# Changing a minibinder against a Gammaproteobacteria TPR repeat protein

Target, a TPR repeat protein from Gammaproteobacteria: MTLSPKFIKTSLIVSMLFLSGCFASAPTKENVEANVQSKVIEIPDEAAKAYKKAITHMNHQQWSQAKSLLVNMTQDYPQLSGPFANLGVIASQQEQWDEAVAYLQKAIEKKPNNVKALNQLGWVYRQQGQFERAEQQYLKAIDADKDYAASYRNIGILYDIYMGNLAKASEHYQTYQSLQSEPDRQVAGWIVDINRRANVETQIAGDSQ

Starting design, a 71-residue minibinder: MLEVHKEALAEVKISGSPAAVVRDLVEKLKGLNGTKARGFAAAVRESDSDDELREYAIESIEGIIARIEAQ

Modelled complex:
Amino acid sequence: MTLSPKFIKTSLIVSMLFLSGCFASAPTKENVEANVQSKVIEIPDEAAKAYKKAITHMNHQQWSQAKSLLVNMTQDYPQLSGPFANLGVIASQQEQWDEAVAYLQKAIEKKPNNVKALNQLGWVYRQQGQFERAEQQYLKAIDADKDYAASYRNIGILYDIYMGNLAKASEHYQTYQSLQSEPDRQVAGWIVDINRRANVETQIAGDSQ
Amino acid sequence: MLEVHKEALAEVKISGSPAAVVRDLVEKLKGLNGTKARGFAAAVRESDSDDELREYAIESIEGIIARIEAQ
Repeated sequence: MTLSPKFIKTSLIVSMLFLSGCFASAPTKENVEANVQSKVIEIPDEAAKAYKKAITHMNHQQWSQAKSLLVNMTQDYPQLSGPFANLGVIASQQEQWDEAVAYLQKAIEKKPNNVKALNQLGWVYRQQGQFERAEQQYLKAIDADKDYAASYRNIGILYDIYMGNLAKASEHYQTYQSLQSEPDRQVAGWIVDINRRANVETQIAGDSQ
Repeated sequence: MLEVHKEALAEVKISGSPAAVVRDLVEKLKGLNGTKARGFAAAVRESDSDDELREYAIESIEGIIARIEAQ
């Protein structure tokens, strides 16, 4: 029953993607309330069933079956953000970065405050080495939902590892920790690493003079 | 030729203060995926480095990999 760090990470990555809300446009209680403002009563039930089936395929890493359902949904329900966002997630898992960007941009076009699509697009841009574009998407995700903890952690990592802005990394890691019911021990360790590196950067800058 | 190979492998030798080690590891690893970063960690484990600094470097690399792989 003991979970290894690698097994936990793999399981959490898949779970976080499925739970984290490329599925937020699926009919939930809040999505139903959003749909009350439109004339799409017939669409929610069929869309919800197809979407749930696609999510089940993604949870079992059945990418082709999930993709087939989601592509059909983009044709039948082109106004829904979720199917585009999940096609972006599938493309990300297959390291098809340009395809992932295209689908995630479509998801954001349909729902500009789709926080999980914004966060995923930031992560894809980081994979492409486009760090300023990644930053912009993470900041938009934070603006769309101030309580969406993953975006603070992810922009913190971007500053920490890729852009070398340790002050901003620390700021966002601390905001991430403030959103946890208990401090995340892994992120606490990352803050310690930042403090060590800030010392080295100060020493290097002084030596450069 | 043999010295050239040693110097190429010497890029994995860990030395300096612990703080400098973390800085250098971040710069080395930030362009790598997790598989390649784990390969670098294996090379560090086999390096001719101070034992305490080697273990510190391995722990630091694991923390960097966790950040690289986080979504």

All structures and binding effects here were computed, not measured, and may be mistaken.

## 1. R to K at position 23 and I to W at position 68

The starting design served as the first baseline. Its R23, in helix 2, grazed the target's V200 and I204, while I68, in helix 4, made a backbone hydrogen bond to the target's R126. Together, the changes were predicted to reduce affinity greatly. No reliable bound structure emerged. The bulky tryptophan may have been hard to accommodate, but neither change was tested alone.

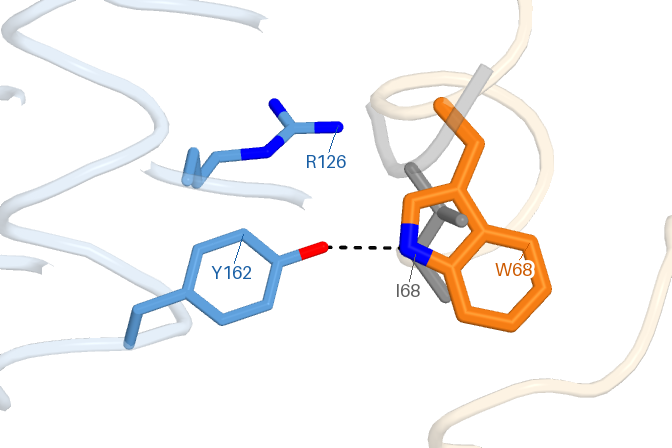
I to W at position 68 near the target's R126 and Y162, with the old side chain gray, the new one orange and target residues blue. Each close-up shows one of several predicted models, with close polar atoms joined by dashes; the description keeps to bonds found in a majority of the models.

## 2. K to N at position 30

The binder's K30, in helix 2, lay against the target's I161 and Y162. Predicted affinity fell far below the baseline, and the candidate could not be placed with confidence. Lysine's long carbon chain can cover a nonpolar surface, which the shorter asparagine probably could not do.

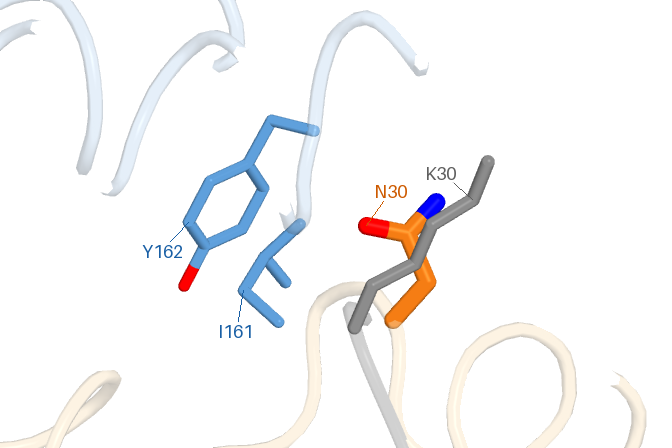
K to N at position 30, laid onto the earlier design's pose, beside the target's I161 and Y162.

## 3. R to M at position 67

R67, in binder helix 4, packed against the target's I157, I161 and W190 and formed salt bridges with D160 and D193, though it also lay near the positive R197. In simulations, the candidate bound much less favorably than the baseline. Its position on the target was uncertain. Methionine is long but uncharged, so losing the salt bridges was a likely cause.

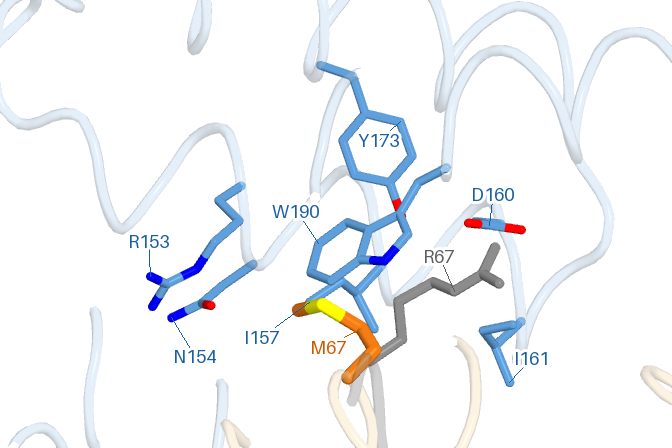
R to M at position 67, laid onto the earlier design's pose, among the target's I157, D160, I161 and W190.

## 4. A to L at position 70

A70, in the binder's terminal loop, made a backbone hydrogen bond to the target's W123. The change weakened predicted binding. Leucine kept that bond and added packing against the target's R153, I157 and W190, so the contacts did not explain the loss.

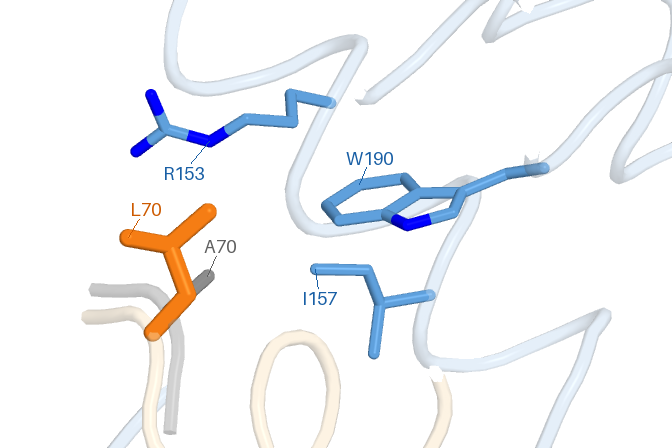
A to L at position 70, with the target's R153, I157 and W190.

## 5. E to K at position 7

E7, in binder helix 1, had no lasting contact with the target. With this change, the binder's modelled hold tightened greatly, and the candidate became the baseline.

K7 made no lasting contact either, but the binder shifted. Its A19, V22 and V26, in helix 2, lost their packing against the target's V200, R197 and I161. Instead, the binder's N33 hydrogen-bonded to the backbone of the target's D160 and I161, and its T35 packed against L166. The charge reversal presumably favored this arrangement indirectly, by a route the contacts did not reveal.

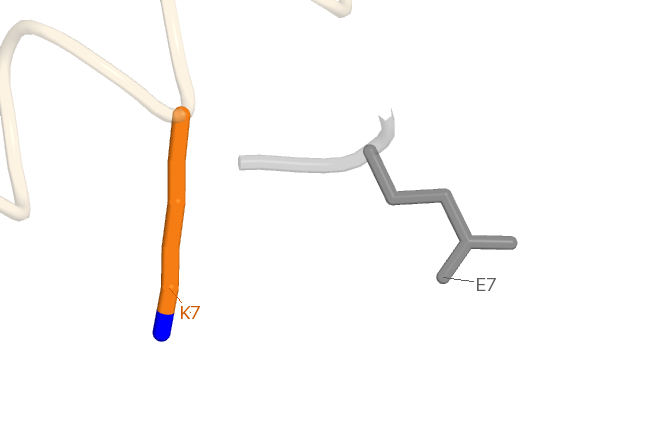
E to K at position 7, with the old binder laid onto the new pose and no target residue close enough to draw.

## 6. L to K at position 32 and Y to W at position 56

The binder's L32, in helix 2, brushed the target's Y162, and Y56, in helix 4, rested against the target's R196. The pair was predicted to enhance affinity, and both changes entered the baseline.

K32 and W56 kept the same partners. The target's R196 also gained a hydrogen bond from the binder's G39 backbone and a salt bridge with its E46. Tryptophan's broad ring may have steadied R196 for these interactions, although the benefit could not be assigned to either change.

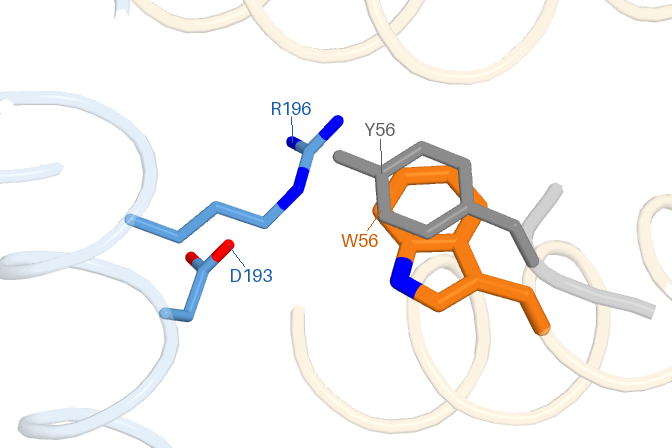
Y to W at position 56, with the target's D193 and R196.

## 7. N to K at position 33 and R to K at position 38

The binder's loop residue N33 hydrogen-bonded to the backbone of the target's D160 and I161. R38, in helix 3, packed against the target's E201 and I204 and formed a salt bridge with E201. Predicted affinity dropped sharply relative to the baseline.

The binder shifted, leaving K33 against the target's M163 and K38 against I204, without the old polar bonds. The binder's T35 lost the target's L166 and R197, its G39 lost R196, and its K36 came near the like-charged R197. Either change, or both, could have unsettled this network.

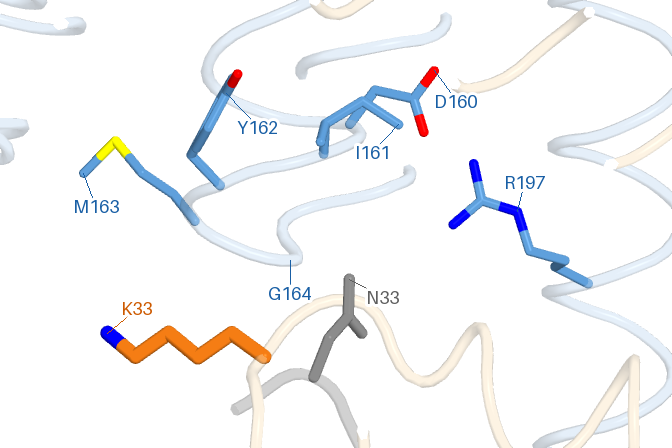
N to K at position 33, near the target's D160, I161 and M163.

## 8. R to M at position 67, on the updated baseline

The binder's R67 still packed against the target's I157, I161 and W190 and paired with D160 and D193. The simulated candidate bound far less favorably than the baseline.

This time the contacts could be read. Methionine preserved the packing but lost the salt bridges, and the binder's N33 lost its bond to the target's D160 backbone. Filling the site was apparently insufficient without a positive charge to meet the aspartates.

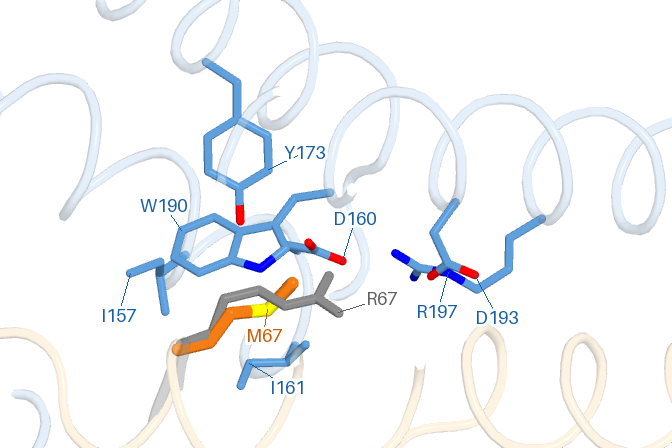
R to M at position 67, with the target's I157, D160, I161, W190 and D193.

## 9. R to Y at position 38

The binder's R38 lay along the target's E201 and I204, pairing its charge with E201. The change severely weakened predicted binding.

Tyrosine only skimmed I204, and hydrogen bonds from the binder's N33 and T35 disappeared. Since the earlier candidate with lysine here also lost the salt bridge, arginine's reach and broad charged tip probably both mattered.

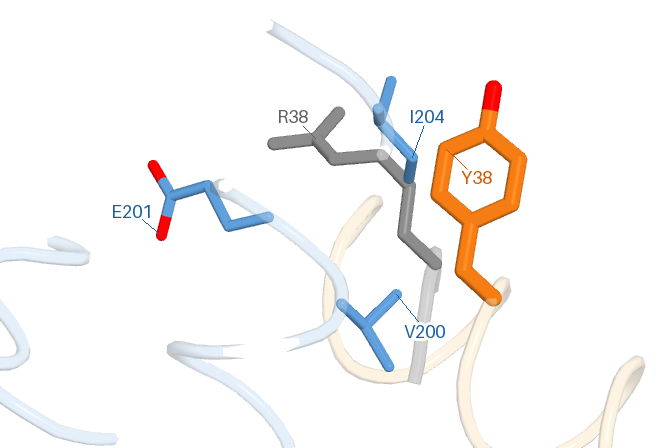
R to Y at position 38, beside the target's V200, E201 and I204.

## 10. A to D at position 42

A42, in binder helix 3, sat against the target's V200. With aspartate, the modelled hold loosened drastically, and no dependable bound arrangement was found. Pressing a charged group against valine would strip away water without supplying a polar partner, a plausible reason for the loss.

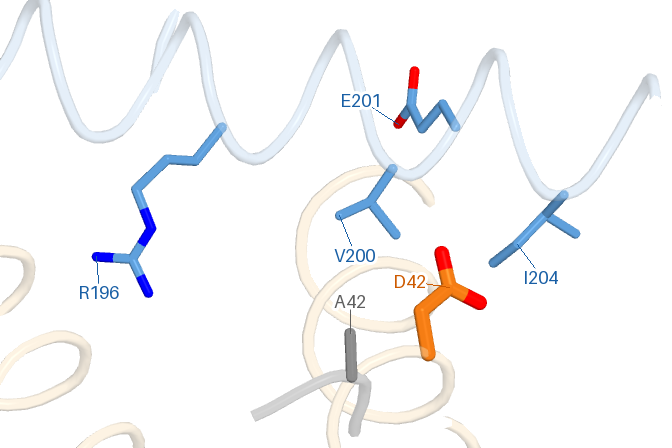
A to D at position 42, with the target's R196, V200, E201 and I204.

## 11. K to H at position 36

K36, in binder helix 3, packed against the target's I161. The change was predicted to be roughly neutral for affinity, and the baseline kept lysine. Histidine retained I161 and added packing and a hydrogen bond with the target's R197. The cost of burying a polar ring may have offset those gains.

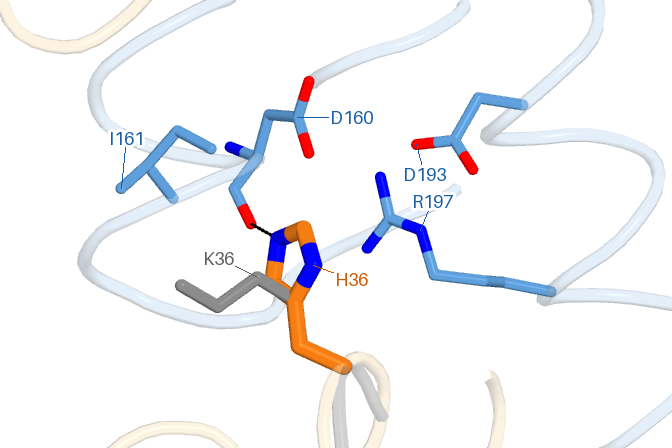
K to H at position 36, with the old binder laid onto the new pose, near the target's I161 and R197.

## 12. G to A at position 39

G39, in binder helix 3, made a backbone hydrogen bond to the target's R196. Predicted affinity fell relative to the baseline.

Alanine lost that bond and only lightly touched the target's R197 and V200. The binder's K36 gained a salt bridge with the target's D193 but also approached the positive R197. Even a methyl group seemed enough to obstruct the close approach that glycine allowed.

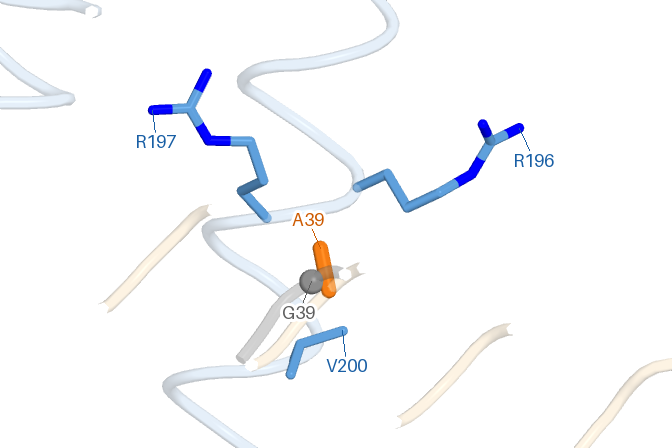
G to A at position 39, facing the target's R196, R197 and V200.

## 13. W to R at position 56 and A to G at position 66

Both positions lay in binder helix 4, where W56 packed against the target's R196 and A66 grazed Q186 and W190. In simulations, this candidate bound far less favorably than the baseline and had no trustworthy placement. The new arginine could have repelled R196, and glycine could have destabilized the helix, but their effects were not separated.

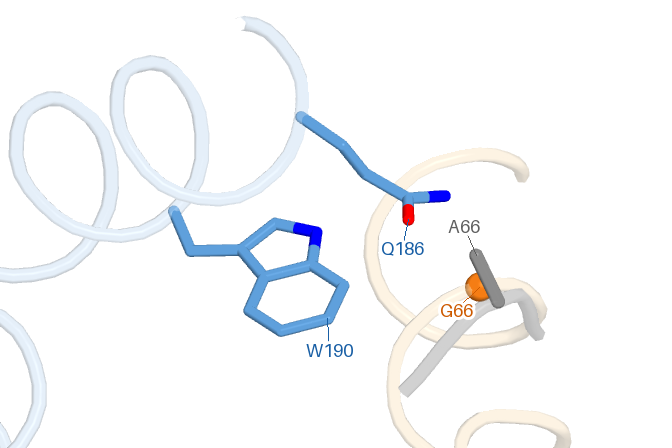
A to G at position 66, near the target's Q186 and W190.

## 14. K to L at position 36

The binder's K36 still rested against the target's I161. The change strengthened predicted binding and was carried into the baseline.

Leucine packed against both I161 and R197. The binder's M1 and I68 also gained contact with I161, and its T35 with the target's G164. Histidine had reached R197 without a predicted benefit, so the advantage probably came from leucine's nonpolar surface, suited to isoleucine and the carbon stem of arginine.

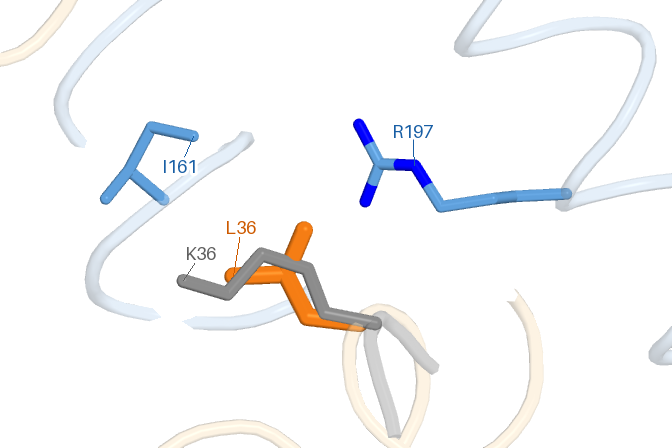
K to L at position 36, with the target's I161 and R197.

## 15. A to S at position 66

A66, in binder helix 4, made only glancing contact with the target's L12, Q186 and W190. The modelled hold was essentially unchanged, so the baseline kept alanine. Serine hydrogen-bonded to W190, but this may simply have replaced a comparable bond to water.

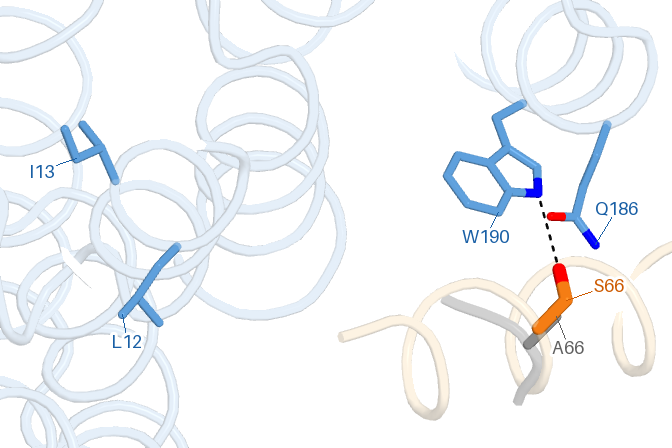
A to S at position 66, near the target's L12, Q186 and W190.

## The final design and what the target favors

Candidate 14 was the best overall, with a confidently modelled interface and much stronger predicted binding than the start. It carried E to K at position 7, L to K at position 32, K to L at position 36 and Y to W at position 56.

Final design: MLEVHKKALAEVKISGSPAAVVRDLVEKLKGKNGTLARGFAAAVRESDSDDELREWAIESIEGIIARIEAQ

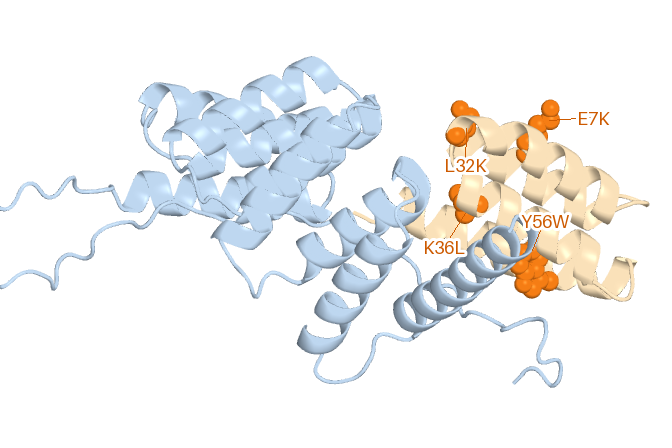
The final complex, with the target pale blue, the binder pale orange and side chains that differ from the start as orange spheres.

The predictions favored nonpolar cover for the target's I161, supplied by the binder's M1, L36, I64 and I68, with arginines on either side: R67 for the target's D160 and D193, and R38 for E201. They favored glycine at binder position 39 and a small nonpolar residue at 42, against the target's V200. The target's R196 was met by the binder's aromatic W56 and acidic E46, while the binder's N33 and T35 and its terminal backbone supplied hydrogen bonds elsewhere. Lysine was preferred to glutamate at binder position 7, despite making no steady contact.

The predictions argued against replacing the binder's R38 or R67, adding bulk at 39 or 70, placing a negative charge at 42 or, at least in the starting pose, shortening K30 to asparagine. Extra hydrogen bonds at 36 and 66 brought no predicted gain, so the chemistry of a contact appeared to matter more than simply adding one.